# A nanobody against a phage gp6-like head-tail connector protein

The target, a phage gp6-like head-tail connector protein from an uncultured archaeon: MATIFNTPQDVERAIAVIEWSRQYMEMNQAHISKIEYVQASLLLLRRAAGTTADLPEDRAQLVASTLKNCIKFHDLNSAEPIDPAWVSSLPALQGVRADWF

The starting nanobody: DVQLVESGGGLVQAGGSLRLSCAASGFTLSKYLTYWGRQAPGKGREWVSGISAYAGLKAYASSVKGRFTISRDNAKNTLYLQMNNLKPEDTALYYCVKREWIDDEDRNTYRDIDYWGQGTQVTVSS

Structure prediction before any mutation:
């Protein structure tokens, strides 16, 4: 089991960031090949809402990869970047490749 | 019971502005993904702009980016769409949507369920 998040509020914020990307991809018919990863990550996090989302290692890697790519996607397409202090507070995201976009 | 009531539509000349409102009742607007969609005559439904639960992350269709602004007033439980520099191709029935998810444990997945308002007509003359 691995943990990406420090608090349940981190899980809620991650859901919002990933859901933002899902909605943008559907709305603009963009990057449809990534939708399965986004949906799988949302299922895992939504079921773990109210917790810190302790996940098996392979699921934690999927979620971490999805989240970091969705942060990058959001920041490329929004005037307000995701708070860098929050992103830095999640050490499991360091070293994760963000190359979907 | 969930209700979404849109208002603020009307007839406007190209280049003009309108502000749409969506009064939500039966749920707390900030707890759910909510968005504006539109449907022009003879066309399918098109997503326009959305705002995420809690954090309020905003997204826009490429066709309206820079011209439309989504916002939410949590005290009034109301979603807004400010539409500037309107074009004839923006003519459509605009509706607001609440999206929530339901766990489908049997299929190890989830389903989205959308609740729709009745819509408000926007007509942009050339």
């Amino acid at each position: 089991m691995a943990t990406i998040f420090n608090t349940p509020q981190d899980v809620e914020r991650a859901i919002a960031v990933i859901e933002w990307s899902r909605q943008y991809m559907e709305m603009n018919q963009a990057h449809i090949s990534k939708i399965e990863y986004v949906q799988a990550s949302l299922l895992l996090l939504r079921r773990a809402a109210g917790t810190t989302a302790d996940l098996p290692e392979d699921r934690a890697q999927l979620v971490a990869s999805t989240l970091k790519n969705c942060i990058k996607f959001h920041d490329l397409n929004s005037a307000e970047p995701i708070d860098p202090a929050w992103v830095s507070s999640l050490p499991a995201l360091q070293g994760v490749r963000a190359d979907w976009f | 019971d969930v209700q979404l009531v849109e208002s603020g539509g009307g007839l406007v000349q190209a280049g003009g502005s309108l502000r749409l409102s969506c009064a939500a009742s039966g749920f707390t607007l900030s707890k759910y993904l909510t968005y504006w969609g539109r449907q022009a005559p003879g066309k399918g439904r098109e997503w326009v702009s959305g705002i995420s639960a809690y954090a309020g992350l905003k997204a826009y269709a490429s066709s309206v980016k820079g011209r439309f602004t989504i916002s939410r007033d949590n005290a009034k439980n109301t979603l807004y769409l400010q539409m500037n520099n309107l074009k004839p191709e923006d003519t459509a029935l605009y509706y607001c949507v609440k999206r929530e998810w339901i766990d489908d444990e049997d299929r190890n997945t989830y389903r989205d369920i959308d609740y729709w308002g009745q819509g408000t007509q926007v007509t942009v003359s050339s």

The site is a mostly helical surface that includes target Glu19, Trp20, Arg22, Gln23, Glu26, Met27, Arg46 and Arg47. Numbering runs sequentially along each chain, without an antibody scheme. Every structure and binding outcome here is computed, and none is measured.

Each variant mutates the working design, the best nanobody so far, and is compared with it. Mutations are carried forward only where stated.

## CDR1 and the flanks of CDR3

Q: Is the I113V variant predicted to be a stronger binder?

A: No, it is predicted to bind about as well. Neither isoleucine nor valine at this CDR3 position keeps steady contact with the target. Binder Leu57 loses its contact with target His74, apparently at little cost.

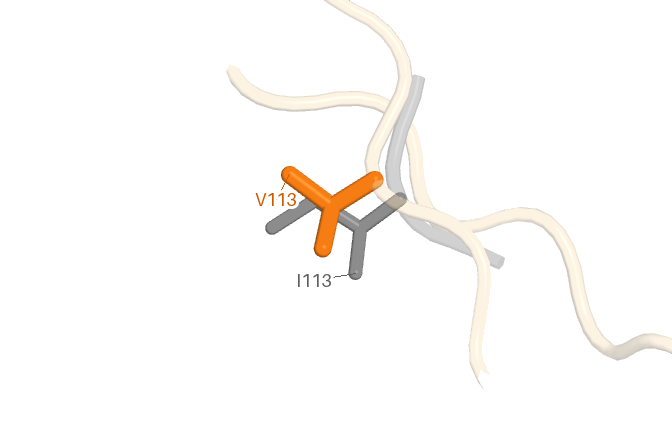
I113V has no target residue near enough to draw; close-ups show old side chains in gray, new ones in orange and target residues in blue. Throughout, dashed lines are the polar contacts of just the one model drawn; a bond that most other predictions lack is treated as absent in the text.

Q: Suppose L33I and D112N are present. Does the model expect a poorer binder?

A: Yes, a far poorer one, with no reliable placement on the target. In the working design, CDR1 Leu33 rests against target Glu19 and Gln23, and CDR3 Asp112 forms a salt bridge with target Arg22. Either earlier branching at 33 or the lost charge at 112 could be responsible.

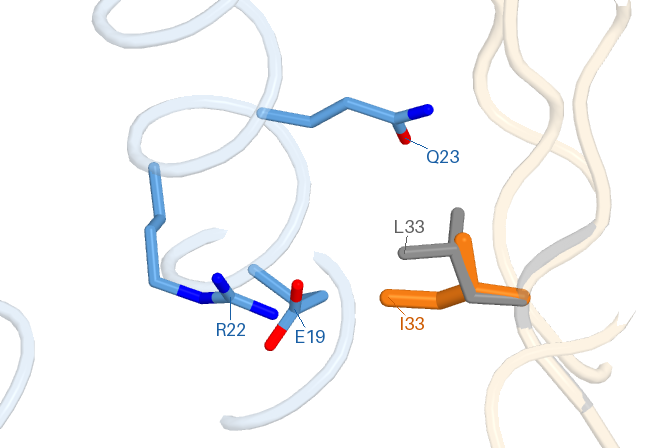
L33I, overlaid on the earlier pose, with target Glu19, Arg22 and Gln23.

Q: Would the L33R variant be expected to bind less well than the working design?

A: Yes, far less well, and its position becomes uncertain. Arginine might seem a partner for target Glu19, but it also brings a long, positive side chain near target Arg22, which may repel it.

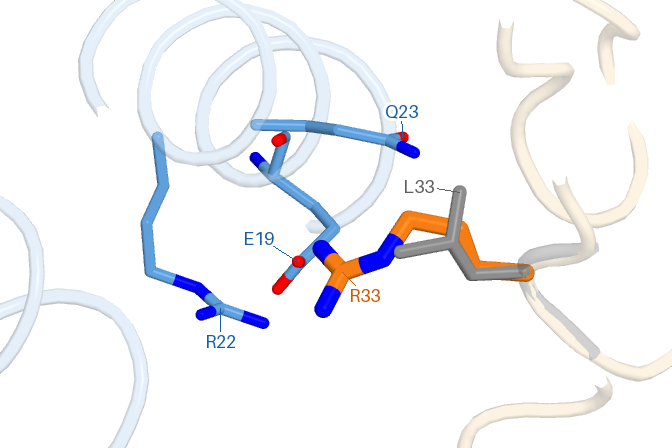
L33R, overlaid on the earlier pose, with target Glu19, Arg22 and Gln23.

Q: Is the predicted effect of Y35P, R99E and D103G on affinity positive, negative or null?

A: Strongly negative, with no dependable complex. CDR3 Arg99 and Asp103 give up the charges that pair with target Glu26 and Arg47, respectively. Proline may also distort the backbone at CDR1 Tyr35, which only grazes target Gln23. These effects cannot be separated.

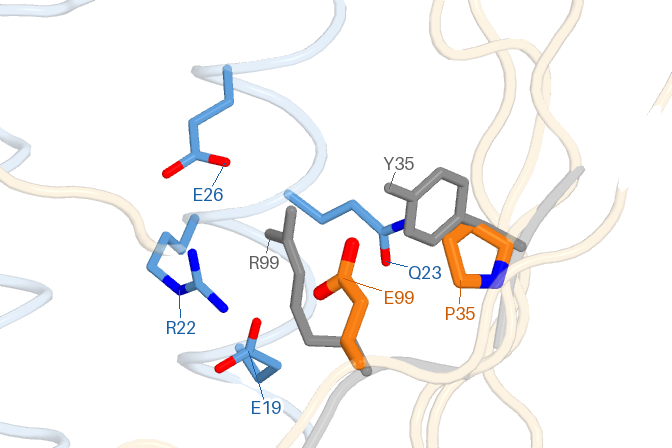
R99E and Y35P, overlaid on the earlier pose, with target Glu19, Arg22, Gln23 and Glu26.

## The middle of CDR3 and the edge of CDR2

Q: Is the N108Q variant a stronger binder in the prediction?

A: No, it is far weaker and cannot be placed with confidence. CDR3 Asn108 hydrogen-bonds to target Arg47. Glutamine offers the same amide one carbon farther out, which suggests that reach matters here.

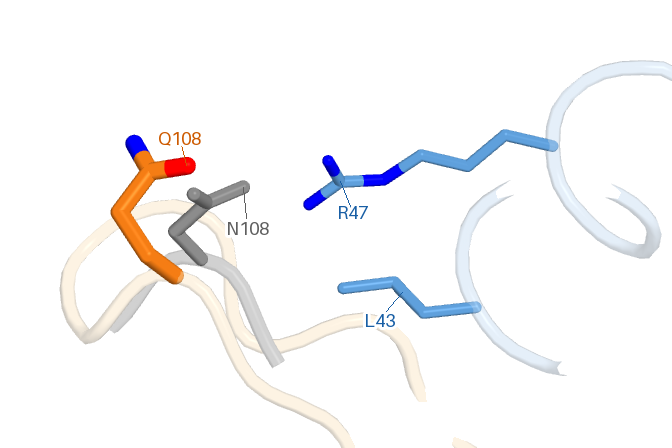
N108Q with target Leu43 and Arg47.

Q: With W101Q present, is the nanobody expected to become a poorer binder?

A: Yes, much poorer, without a trustworthy pose. CDR3 Trp101 lies against target Arg46. A broad aromatic ring suits arginine's flat, positive group, and glutamine probably cannot replace that surface.

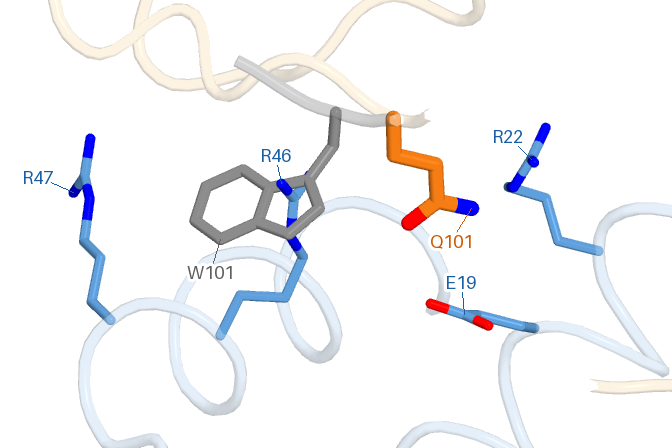
W101Q with target Glu19, Arg22, Arg46 and Arg47.

Q: Is the A55R variant predicted to bind less well than the working design?

A: Yes, by a wide margin, and no clear binding mode emerges. CDR2 Ala55 just brushes target Ala16. Arginine may be too large here, or be repelled by nearby target Arg13.

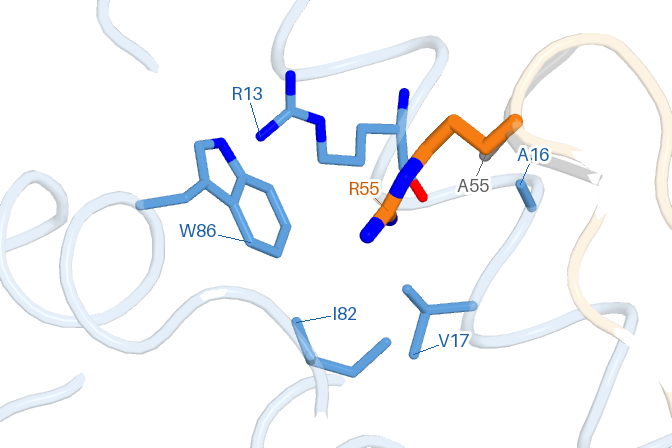
A55R, overlaid on the earlier pose, with target Arg13, Ala16, Val17, Ile82 and Trp86.

Q: Is the computed effect of D103K on affinity positive, negative or null?

A: Sharply negative, leaving the pose in doubt. CDR3 Asp103 nestles against target Arg47 and forms a salt bridge with it. Lysine likely turns that attraction into repulsion.

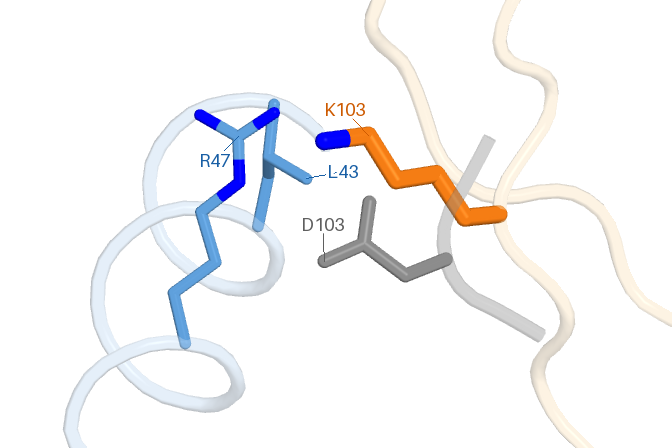
D103K with target Leu43 and Arg47.

Q: Does the model make the A53F variant a stronger binder?

A: No, a far weaker one that it cannot position reliably. CDR2 Ala53 makes only glancing contact with target Ala16, but that need not mean there is room for a phenyl ring.

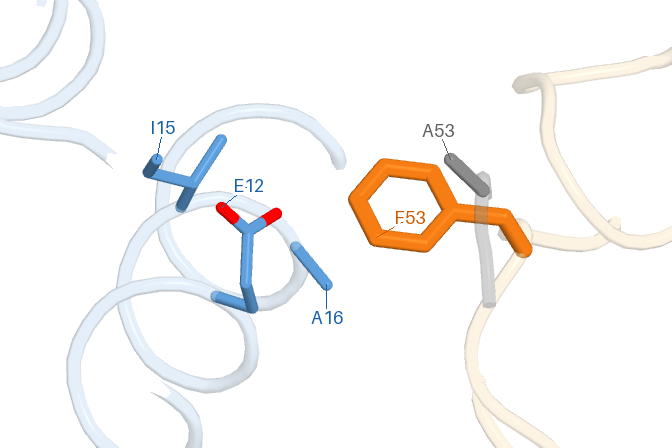
A53F with target Glu12, Ile15 and Ala16.

## CDR2 and CDR1 around target Glu19

Q: Suppose S52T, E105A and D106E are present. Is a poorer binder predicted?

A: No, a far better one, which becomes the working design. CDR2 Ser52 only skims target Ala16, whereas threonine, with its extra methyl, fits against target Ala16, Glu19 and Trp20. In CDR3, position 105 still hardly meets target Arg47, and 106 still has no steady contact.

Elsewhere, binder Tyr35 settles against target Gln23 and binder Ala59 against target Met27. Binder Tyr60 gains a backbone hydrogen bond to target Asn28, while binder Leu57 leaves target His74. Thr52 is the likeliest contributor, although it is not tested alone.

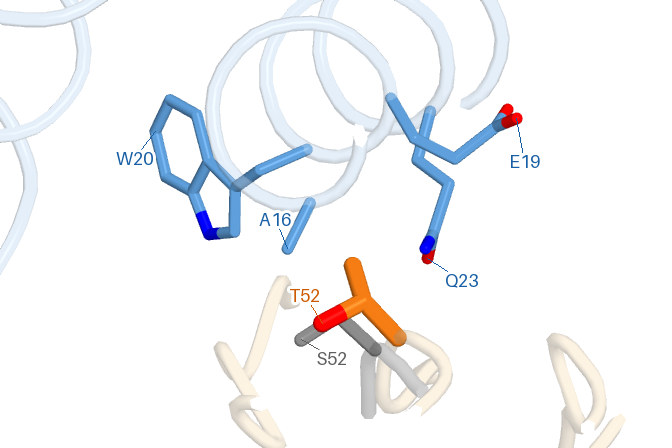
S52T with target Ala16, Glu19, Trp20 and Gln23.

Q: Would the variant with T34M and E100D be expected to bind less well than the working design?

A: No, it is expected to bind better, and both mutations are kept. CDR1 position 34 goes from no steady contact to grazing target Gln23, while CDR3 position 100 has none before or after. Binder Tyr35 gains a hydrogen bond to target Glu26, though binder Asp112 now sits near that like charge. The benefit may be indirect and cannot be assigned to either mutation.

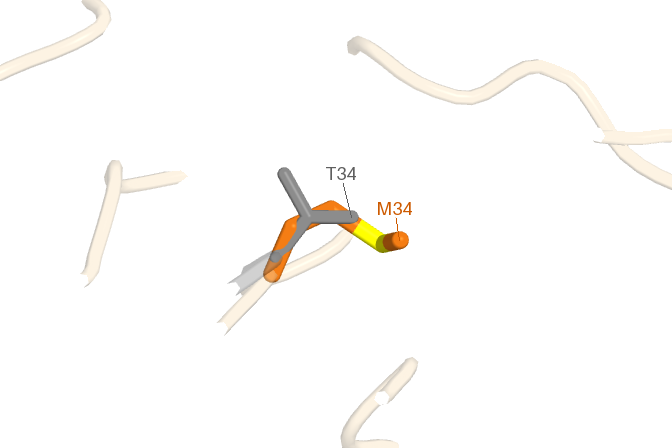
T34M, with no target residue close enough to draw.

Q: Is the predicted effect of L33D on affinity positive, negative or null?

A: Positive, and Asp33 joins the working design. Leucine rests on target Glu19 and Gln23. Aspartate keeps the Glu19 contact and adds a salt bridge to target Arg46, while binder Tyr110 gains contact with target Leu42. The new ion pair apparently outweighs sitting beside negative Glu19, which also fits arginine's poor result here.

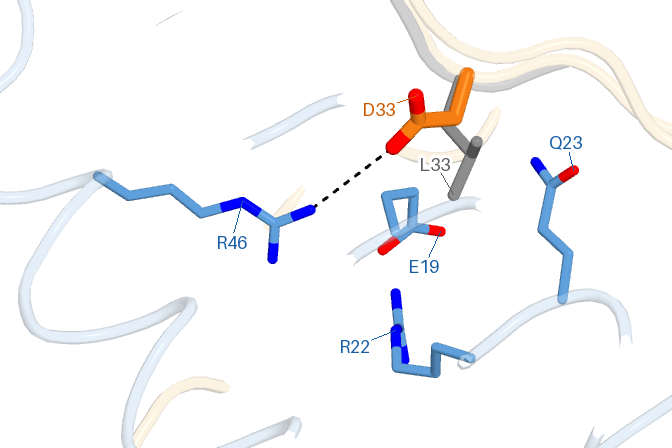
L33D with target Glu19, Arg22, Gln23 and Arg46.

Q: Is the variant with T52S and D104N predicted to be a stronger binder?

A: No, a much weaker one. Serine at 52 retains target Ala16 but loses Glu19 and Trp20, and binder Tyr35 loses its hydrogen bond to target Glu26. CDR3 position 104 only brushes target Arg47 either way. This again points to threonine's methyl, though the lost charge at 104 may contribute.

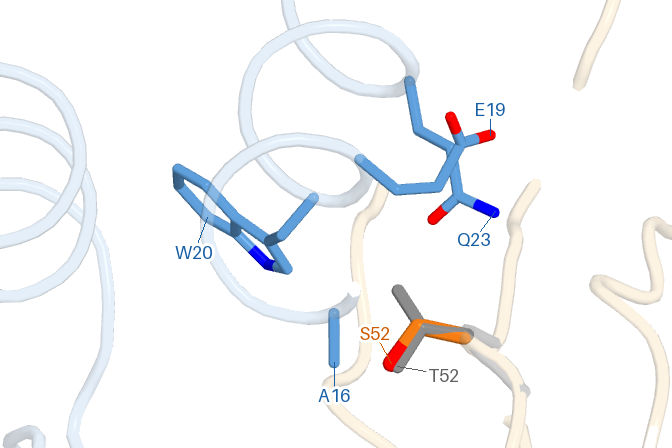
T52S with target Ala16, Glu19, Trp20 and Gln23.

Q: If D33R and I51V are present, does the model expect a poorer binder?

A: Yes, far poorer, with no settled pose. Arginine replaces the binder's salt-bridge partner for target Arg46 with a like charge. CDR2 Ile51 scarcely meets target Gln23, so D33R is the likelier cause, though valine's part is unknown.

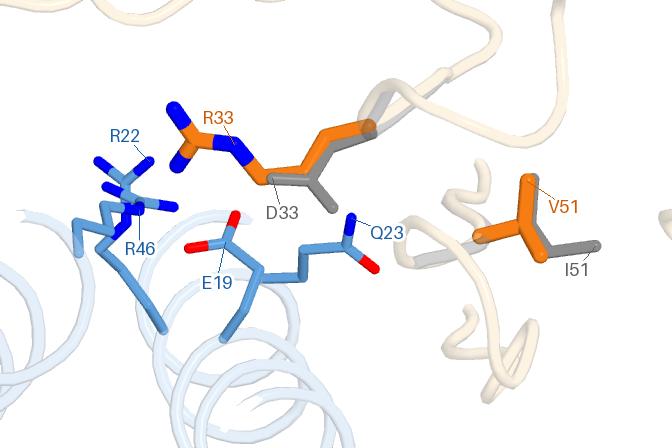
D33R and I51V, overlaid on the earlier pose, with target Glu19, Arg22, Gln23 and Arg46.

## The helical face from target Ala16 to Met27

Q: Would the L57H variant be predicted to bind less well than the working design?

A: Yes, far less well, and its placement is unreliable. CDR2 Leu57 covers a hydrophobic patch of target Ala16, Val17, Trp20 and Ile82. Histidine's flat, polar ring probably suits it poorly.

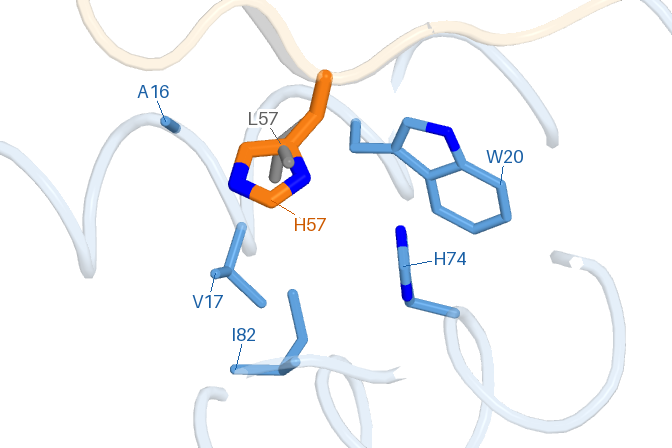
L57H, overlaid on the earlier pose, with target Ala16, Val17, Trp20, His74 and Ile82.

Q: Is the modelled effect of Y35Q on affinity positive, negative or null?

A: Strongly negative. CDR1 Tyr35 lies against target Gln23 and Met27 and hydrogen-bonds to target Glu26, whereas glutamine only grazes Gln23. Binder Thr52, Ala59 and Tyr60 also lose their respective contacts with target Glu19, Met27 and Asn28, suggesting that the tyrosine steadies the wider interface.

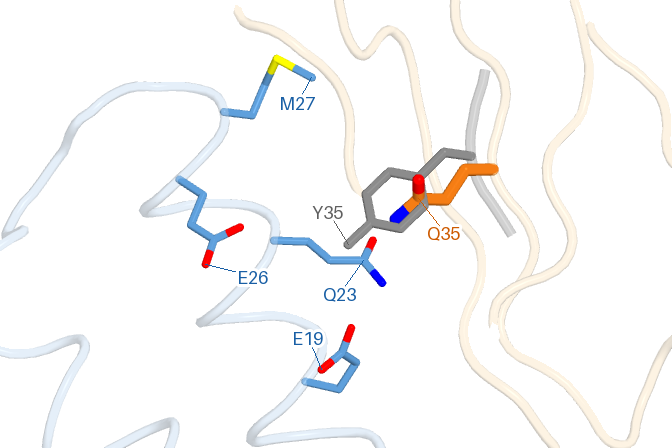
Y35Q with target Glu19, Gln23, Glu26 and Met27.

Q: Is the variant with G50L and R99M expected to be a stronger binder?

A: No, it is far weaker, with no convincing complex. CDR2 Gly50 lightly meets target Gln23 and Met27, where leucine may not fit. Methionine at 99 relieves a like-charge approach to target Arg22 but cannot form the salt bridge to target Glu26. Either mutation could explain the result.

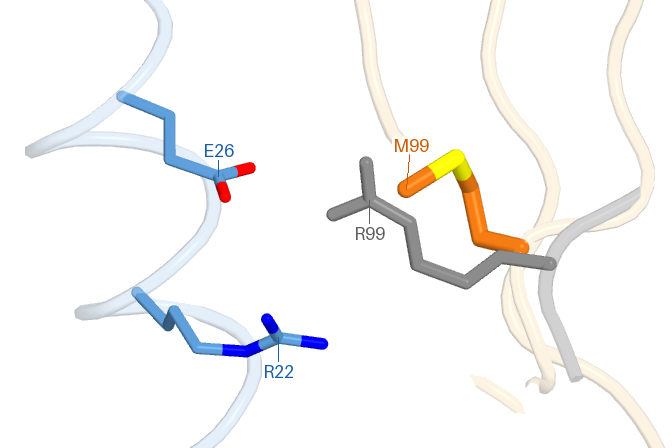
R99M, overlaid on the earlier pose, with target Arg22 and Glu26.

Q: Suppose T52I and T109M are present. Is the predicted result a poorer binder?

A: Yes, a poorer one. Ile52 keeps threonine's contacts and adds target Gln23, while CDR3 position 109 still brushes target Leu43 but no longer Arg47. Binder Tyr35 shifts its hydrogen bond from target Glu26 to Gln23, and binder Tyr110 gains one to target Arg22. However, binder Asp33 loses its Glu19 contact and Arg46 salt bridge on the target. Isoleucine's bulk may displace these neighbors, but Met109 could share the blame.

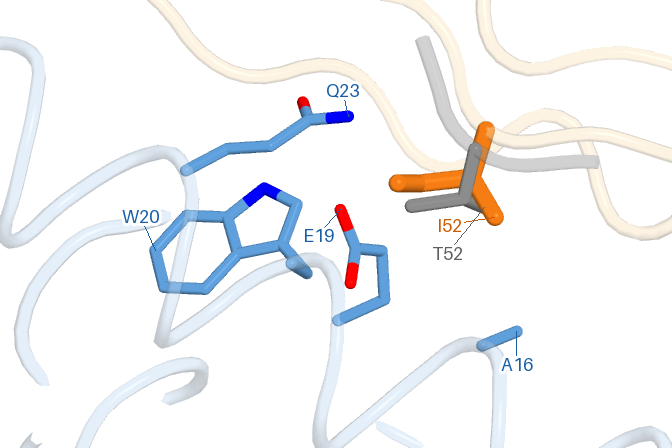
T52I with target Ala16, Glu19, Trp20 and Gln23.

Q: Is the variant with G50N and W101E expected to bind less well than the working design?

A: Yes, much less well, and its pose is uncertain. Asparagine at 50 may crowd target Gln23 and Met27. Glutamate at 101 could in principle pair with target Arg46, but it removes the aromatic surface whose loss is already costly in W101Q.

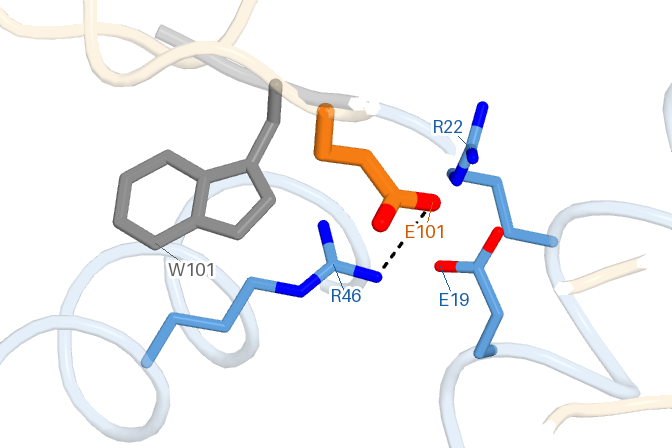
W101E with target Glu19, Arg22 and Arg46.

## What this target wants

The best design carries L33D, T34M, S52T, E100D, E105A and D106E. It has a confidently modelled interface and is predicted to bind far better than the starting nanobody.

Its sequence: DVQLVESGGGLVQAGGSLRLSCAASGFTLSKYDMYWGRQAPGKGREWVSGITAYAGLKAYASSVKGRFTISRDNAKNTLYLQMNNLKPEDTALYYCVKRDWIDDAERNTYRDIDYWGQGTQVTVSS

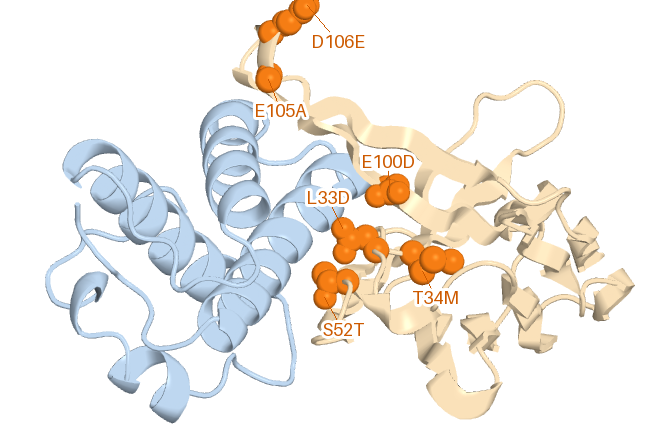
The final complex, with the target pale blue, the binder pale orange and side chains that differ from the start as orange spheres.

The predictions favor matched charges: binder Asp33, Asp103 and Asp112 against target Arg46, Arg47 and Arg22, respectively, and binder Arg99 against target Glu26. They also favor a short amide at binder 108 for target Arg47 and tryptophan at binder 101 for target Arg46.

For packing, they favor binder Leu57 on the hydrophobic patch around target Trp20, a compact threonine at binder 52, and binder Tyr35 spanning target Gln23, Glu26 and Met27. Binder Tyr110 and framework contacts with target Met27, Asn28 and Asn77 extend the interface, though their binder residues are not mutated here.

The predictions argue against positive charge at binder 33 and 103, glutamine in place of the aromatics at 35 and 101, and a polar ring at 57. They also disfavor large side chains at 53, 55 and possibly 50, where a light contact seems to leave little room to grow.